The target is a DUF1871 family protein from Staphylococcaceae.

Target sequence: MAEMEKNEVNIALYQLLADWNPMHFEDKTMGDAEVYEMMDAVHQIDDVNELARKFQSIFQYSFEEKLAIEDCQKKANEALSLEGTCGL

Starting nanobody, numbered sequentially along the chain: EVQLVESGGGLVQPGGSLTLSCAASGSGFIIISMAWYRQAPGKKRELVAEIYRNGYIYYMDSVKGRFTISRDNAKNSVYLQMNSLRAEDTAVYYCAARALTAGFTLEYHWGQGTLVTVSS

A model of the two together, with the target as the first chain:
Amino acid sequence: MAEMEKNEVNIALYQLLADWNPMHFEDKTMGDAEVYEMMDAVHQIDDVNELARKFQSIFQYSFEEKLAIEDCQKKANEALSLEGTCGL
Amino acid sequence: EVQLVESGGGLVQPGGSLTLSCAASGSGFIIISMAWYRQAPGKKRELVAEIYRNGYIYYMDSVKGRFTISRDNAKNSVYLQMNSLRAEDTAVYYCAARALTAGFTLEYHWGQGTLVTVSS
């Protein structure tokens, strides 16, 4: 199982980003808009530092909360590693 | 299903070295990261080092320059070279993998742990 279909990757990507829940919502679906924005960013940005800054900006815009860039970098690396399993 | 097999723990004097190894076996998965965590008595489990499929490597601050994580993709194995060991490195070390399975599920898998004791 060296490769994944795009739909499978997107299901797992949603899980990854929603489970992160950096705002600590009791109902994680409260952050779904930001999760979908992050998913779009993962598909468009392949540089980890640029993607981490994008994650940070999404939460700054939505909640006026500045996430630590190191946390965003870790999540961006997980997301890019997962996205990289799509196809060959 | 992923199975993680750890080895390399033991008793060592301060300033000494150990190499921990962890092999992932099984089928039907893709590993997106492998990591070493540790837990000392009375403390929370903490992430020591992680290596991601995209090549990025994370180290906690207190081990930078002393510990090196590496991966052998052909063997699905991860290693932790621990140098200049200190008493505060004493802990049970756990191998962990984040793996994607055929059911579209991203799962954590944990080894059983290996004890590292740094003492005179």
């Amino acid at each position: 199982m060296a490769e994944m279909e795009k739909n499978e990757v997107n299901i797992a990507l949603y899980q990854l980003l929603a489970d992160w829940n950096p705002m600590h919502f009791e109902d994680k679906t409260m952050g779904d808009a930001e999760v979908y924005e992050m998913m779009d960013a993962v598909h468009q940005i392949d540089d980890v530092n640029e993607l981490a800054r994008k994650f940070q900006s999404i939460f700054q815009y939505s909640f006026e909360e500045k996430l630590a860039i190191e946390d965003c970098q870790k999540k961006a690396n997980e997301a890019l590693s997962l996205e990289g399993t799509c196809g060959l | 299903e992923v199975q993680l097999v750890e080895s390399g723990g033991g008793l060592v004097q301060p300033g000494g070295s150990l190499t921990l190894s962890c092999a992932a076996s099984g089928s039907g998965f893709i590993i997106i990261s492998m990591a070493w965590y540790r837990q000392a008595p009375g403390k929370k489990r903490e992430l020591v080092a992680e290596i991601y499929r995209n090549g990025y490597i994370y180290y906690m601050d207190s081990v930078k320059g002393r510990f090196t994580i590496s991966r052998d993709n052909a063997k699905n194995s991860v290693y932790l070279q621990m140098n200049s060991l200190r008493a505060e490195d004493t802990a049970v070390y756990y191998c962990a993998a984040r793996a994607l399975t055929a059911g579209f599920t991203l799962e954590y898998h944990w080894g059983q742990g290996t004890l590292v004791t740094v003492s005179s």

All structures and binding outcomes here come from a prediction model, not from measurement.

What does p.Tyr56Asn do to the nanobody, whose CDR2 residue Tyr56 rests against the target's Asn77?

Prediction: Computed binding goes down, and the starting design stays. The variant has no reliable placement on the target, so lost ring contact is only a possible cause.

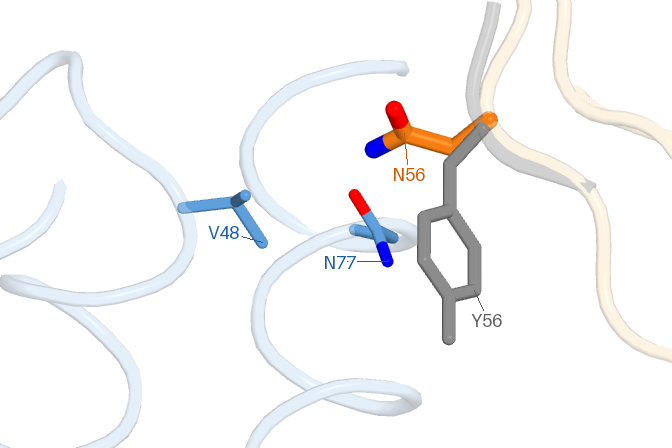
The p.Tyr56Asn variant overlaid on the earlier pose, with the old side chain gray, the new one orange, and target Val48 and Asn77 blue. Dashes in these pictures mark polar contacts in a single prediction; only those that persist from model to model count as bonds in the text.

What about p.Tyr58Arg with p.Leu100Ile? Tyr58 in CDR2 has no steady target contact, while Leu100 in CDR3 touches target Met4 and Leu82.

Prediction: The pair is predicted to diminish binding and is dropped. No dependable complex emerges, and neither edit can be singled out.

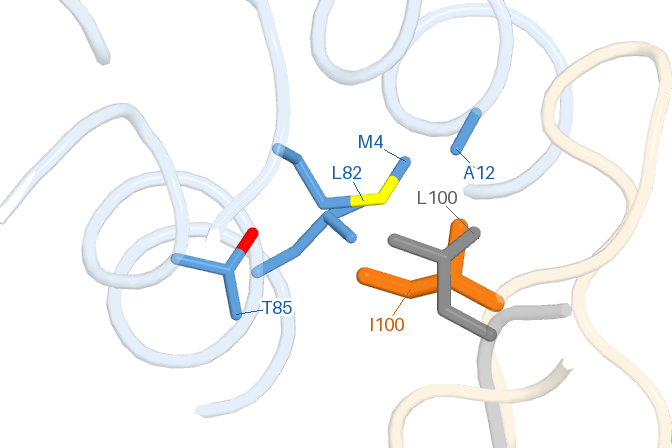
The p.Leu100Ile edit overlaid on the earlier pose, near target Met4 and Leu82.

How does p.Tyr52Arg fare, replacing a CDR2 ring that lies against target Asn77 and Glu78?

Prediction: Predicted binding is weaker, so Tyr52 stays. Arginine could in principle pair with the target's Glu78, but the modelled arrangement is too uncertain to show its contacts.

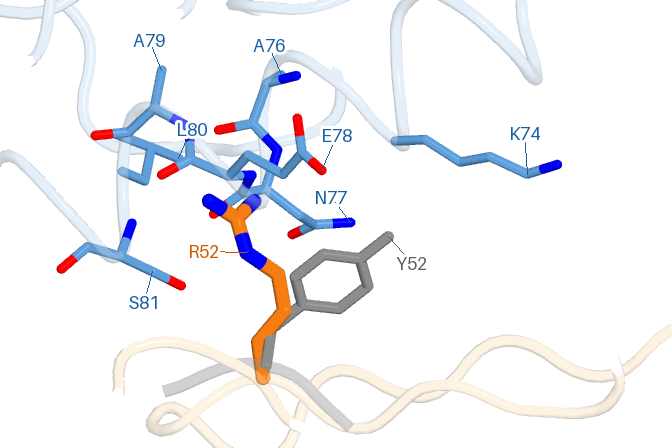
The p.Tyr52Arg edit overlaid on the earlier pose, near target Lys74, Asn77 and Glu78.

What happens with p.Tyr108Asp, at a CDR3 position with no consistent target contact?

Prediction: Computed binding goes up, making this the best design so far. Asp108 has no steady partner on the target either, so the contacts do not explain the gain.

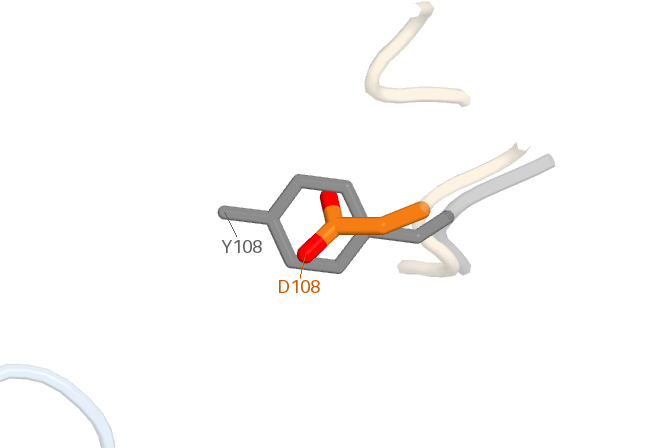
The p.Tyr108Asp edit, with no target residue close enough to draw.

What comes of adding p.Ile30Val and p.Tyr52Phe? Ile30 in CDR1 touches target Ala2, Met4 and Thr85, and Tyr52 meets target Asn77 and Glu78.

Prediction: The pair is predicted to be about neutral and is not kept. Val30 only grazes target Ala2 and Thr85, while Phe52 preserves the ring's contacts. Binder Arg53 gains a hydrogen bond to the backbone of target Gly84, and binder Leu106 reaches target Leu82. The tyrosine hydroxyl looks dispensable, though gains and losses may cancel.

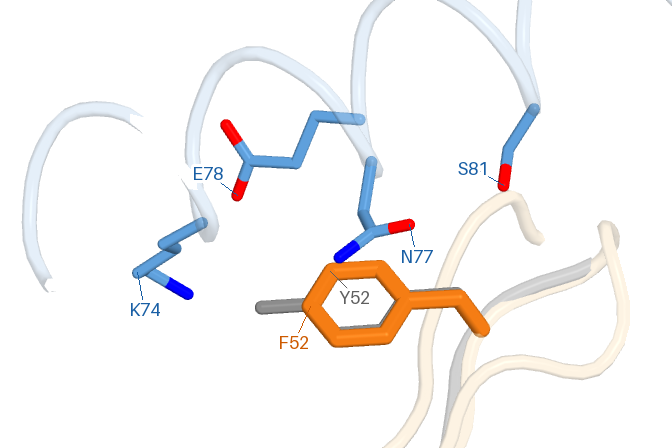
The p.Tyr52Phe edit beside target Asn77 and Glu78.

How do p.Ile32Leu and p.Leu106Glu play out? Ile32 in CDR1 contacts target Ser81 and Leu82. Leu106 in CDR3 leans on target Leu16 and makes a backbone hydrogen bond to target Gln15.

Prediction: Predicted binding is much weaker, and both edits are discarded. The pose is unreliable, but a charge beside a hydrophobic residue could be costly, as could altered branching at position 32.

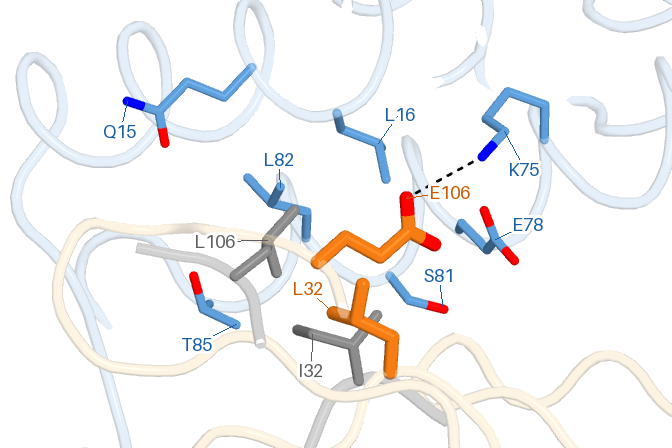
The p.Leu106Glu and p.Ile32Leu edits with target Gln15, Leu16, Ser81 and Leu82.

What if CDR3 takes p.Arg98Leu and p.Phe104Leu? Arg98 forms a salt bridge with target Glu78 while sitting near the like charge of target Lys75. Phe104 touches target Met4 and Glu8.

Prediction: Computed binding goes up sharply, and this becomes the best design so far. Leu98 rests on target Glu78, and Leu104 touches target Met4, Glu8 and Ile11. Binder Tyr52 picks up target Lys74, while binder Ile30 and Leu100 lose target Ala2 and Leu82, respectively. Relief of charge repulsion may contribute, but this design cannot separate the two edits.

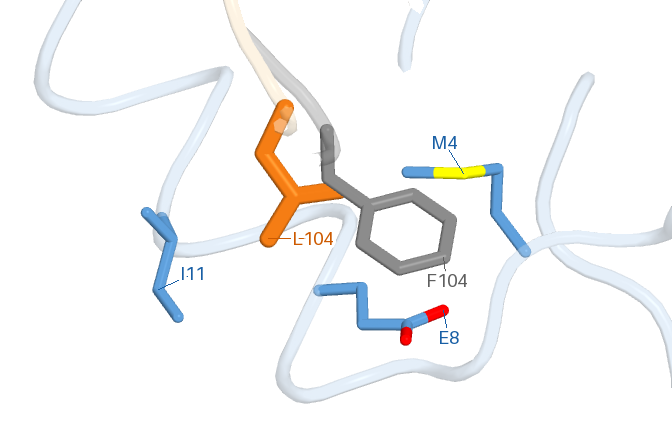
The p.Phe104Leu edit beside target Met4, Glu8 and Ile11.

How does p.Tyr56Asn behave in this background, paired with p.Leu100Val? Tyr56 now lies against target Val48 and Asn77, and Leu100 against target Met4.

Prediction: Predicted binding is stronger, and both edits join the best design so far. Asn56 touches and hydrogen-bonds to target Asn77, Val100 keeps target Met4, and binder Ile30 gains target Ala2 and Glu3. The new hydrogen bond may help, but p.Tyr56Asn alone sets the starting design back, so its value probably depends on the surrounding sequence.

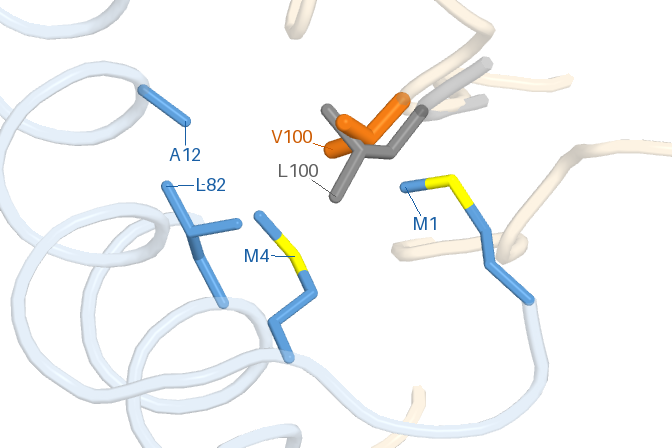
The p.Leu100Val edit with target Met1, Met4, Ala12 and Leu82.

What follows from p.Ile30Phe and p.Tyr52Met? Ile30 nestles against target Met1 through Met4 and Thr85, while Tyr52 covers target Asn77 and Glu78.

Prediction: The pair is predicted to be strongly deleterious and is set aside. No trustworthy pose results. Phenylalanine may crowd the target's N-terminus, or flexible methionine may be a poor substitute for a flat ring.

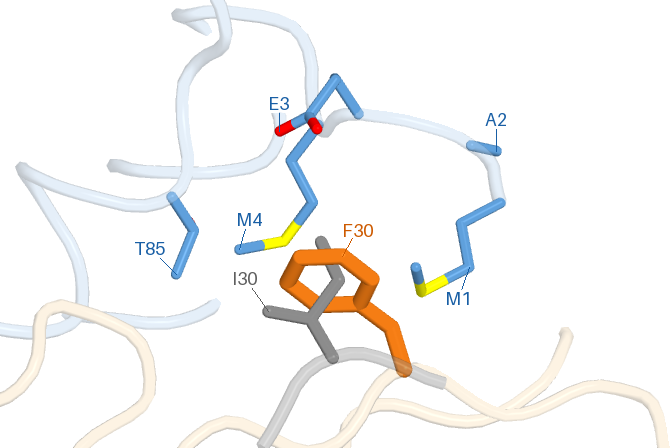
The p.Ile30Phe edit with target Met1 through Met4 and Thr85.

And p.Tyr52Ser with p.Leu104Ile? Tyr52 sits on target Asn77 and Glu78, and Leu104 on target Glu8 and Ile11.

Prediction: Computed binding drops steeply, and neither edit is kept. The nanobody cannot be placed with confidence. Every design lacking an aromatic residue at 52 has lost ground, suggesting that the ring matters, though Ile104 may share the blame.

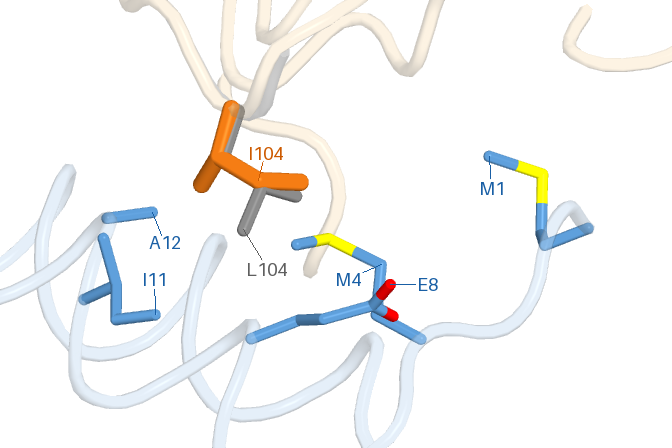
The p.Leu104Ile edit near target Met4, Glu8 and Ile11.

What does p.Arg53Thr change? Arg53 in CDR2 lies along target Ser81 and Thr85, with a backbone hydrogen bond to that serine.

Prediction: The edit is predicted to diminish binding, so Arg53 stays. Thr53 merely brushes target Ser81, and binder Ile30 loses target Glu3. Threonine is probably too short to cover this stretch of helix.

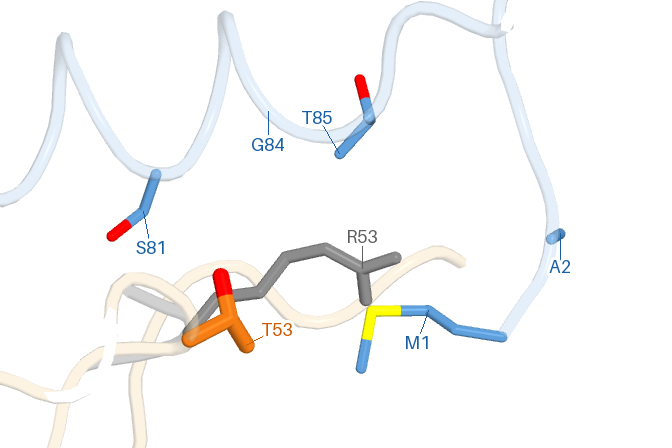
The p.Arg53Thr edit beside target Ser81, Gly84 and Thr85.

What about p.Arg53Asp, which puts a negative charge where arginine meets target Ser81 and Thr85?

Prediction: Predicted binding is far weaker, and arginine is retained. Asp53 keeps the backbone hydrogen bond but not the packing, and binder Ile30 loses target Met1 and Glu3. Lost reach is again plausible, perhaps compounded by placing an acid against an already acidic target.

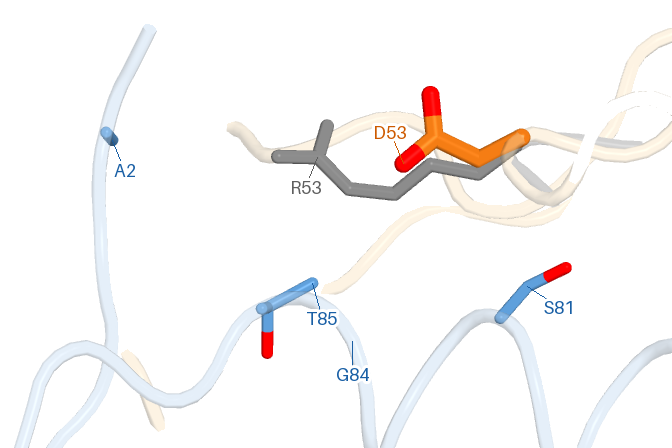
The p.Arg53Asp edit beside target Ala2, Ser81 and Thr85.

How does p.Asn56Leu fare, given that Asn56 touches and hydrogen-bonds to target Asn77?

Prediction: Computed binding goes down sharply, so Asn56 remains. Leu56 contacts target Val48 and Asn77, but its side chain cannot hydrogen-bond, and binder Asn54 also loses its bond to target Asn77. In this background, a small polar network seems worth more than nonpolar contact.

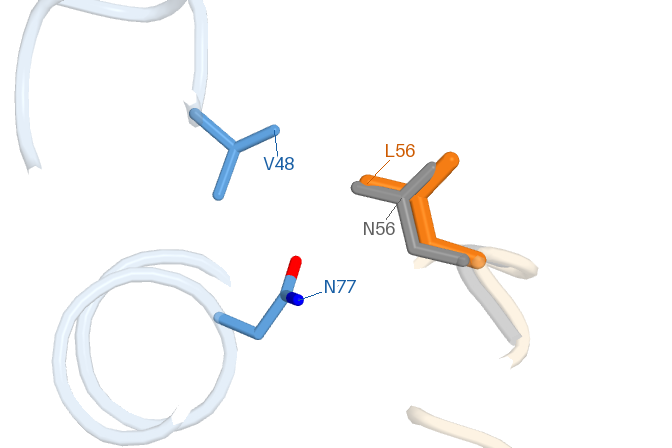
The p.Asn56Leu edit with target Val48 and Asn77.

What do two rings bring, through p.Ile32Phe and p.Arg53His? Ile32 touches target Glu78, Ser81 and Leu82, and Arg53 touches target Ser81 and Thr85.

Prediction: Together they are predicted to diminish binding greatly and are rejected. With no credible pose to inspect, crowding at 32 and lost reach at 53 both remain possible.

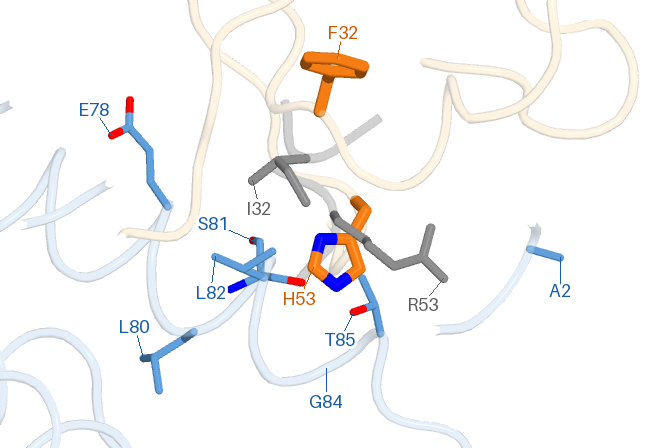
The p.Arg53His and p.Ile32Phe edits overlaid on the earlier pose, near target Glu78, Ser81, Leu82 and Thr85.

What happens when p.Leu98Arg restores the original residue where Leu98 rests on target Glu78?

Prediction: Predicted binding is much weaker, and Leu98 stays. Arg98 regains its salt bridge to target Glu78, along with its closeness to target Lys75. This lone edit shows that position 98 matters in its own right. Repulsion and the cost of stripping water from arginine probably outweigh the salt bridge.

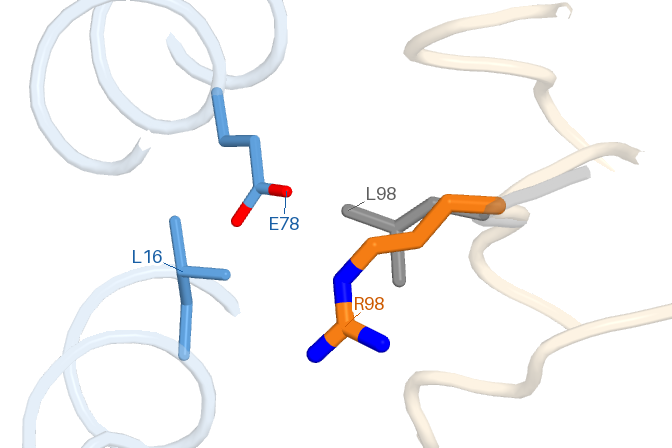
The p.Leu98Arg edit with target Leu16 and Glu78.

Where do p.Val100Thr and p.Leu106Phe lead? Val100 contacts target Met4, and Leu106 contacts target Leu16.

Prediction: The pair is predicted to be highly deleterious and is not adopted. Thr100 has no steady contact, and binder Ile30 loses target Met1. Phe106 spreads over target Ala12, Leu16 and Leu82, and binder Leu104 also gains that alanine. Polarity at 100 or bulk at 106 may cost more than the added contacts return.

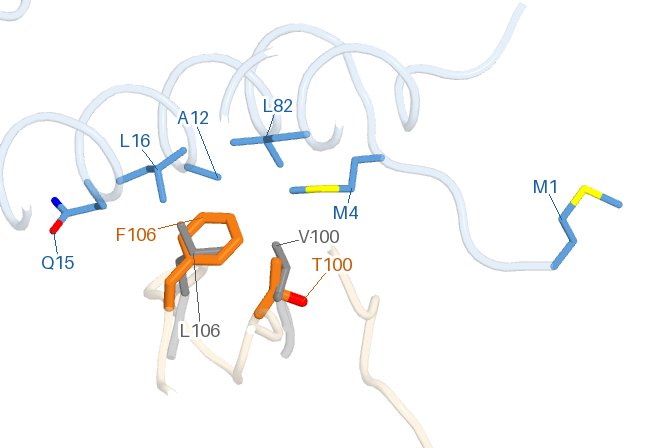
The p.Leu106Phe and p.Val100Thr edits with target Met4, Ala12, Leu16 and Leu82.

The best design overall carries p.Tyr56Asn, p.Arg98Leu, p.Leu100Val, p.Phe104Leu and p.Tyr108Asp, and its predicted binding is far stronger than the starting design's, with a confidently modelled interface.

Final sequence: EVQLVESGGGLVQPGGSLTLSCAASGSGFIIISMAWYRQAPGKKRELVAEIYRNGNIYYMDSVKGRFTISRDNAKNSVYLQMNSLRAEDTAVYYCAALAVTAGLTLEDHWGQGTLVTVSS

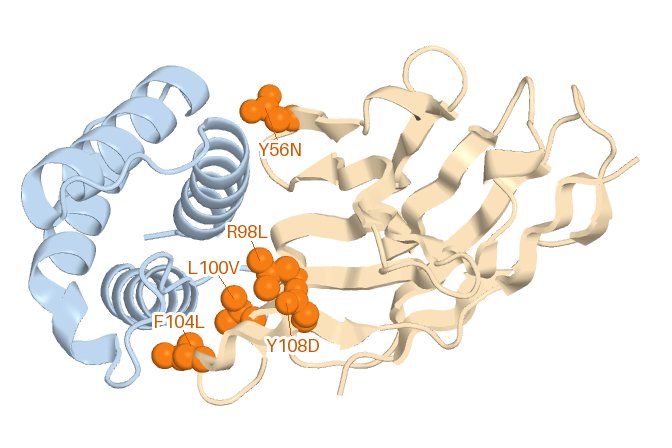
The final complex, with the target pale blue, the binder pale orange, and side chains that differ from the start as orange spheres.

What does this target want from a binder? The predictions favor moderately sized aliphatic side chains in CDR1 and CDR3. Binder Ile30 and Val100 meet the target's N-terminus, Ile32 and Leu98 lie on the helix around target Glu78, Leu104 meets target Glu8 and Ile11, and Leu106 meets target Leu16. Of these, only Leu98 is tested by a lone edit. Binder Asp108 is also favored, for reasons the contacts do not reveal.

In CDR2, the predictions favor an aromatic ring at 52, a long arginine at 53 along target Ser81 and Thr85, and, in the final background, asparagines at 54 and 56 that hydrogen-bond to target Asn77.

They disfavor arginine at binder position 98 despite its salt bridge, loss of the ring at 52, short or acidic residues at 53, and leucine at 56. More tentatively, since the evidence comes from paired edits, they argue against bulky rings at 30, 32 and 106, a polar residue at 100 and a negative charge at 106.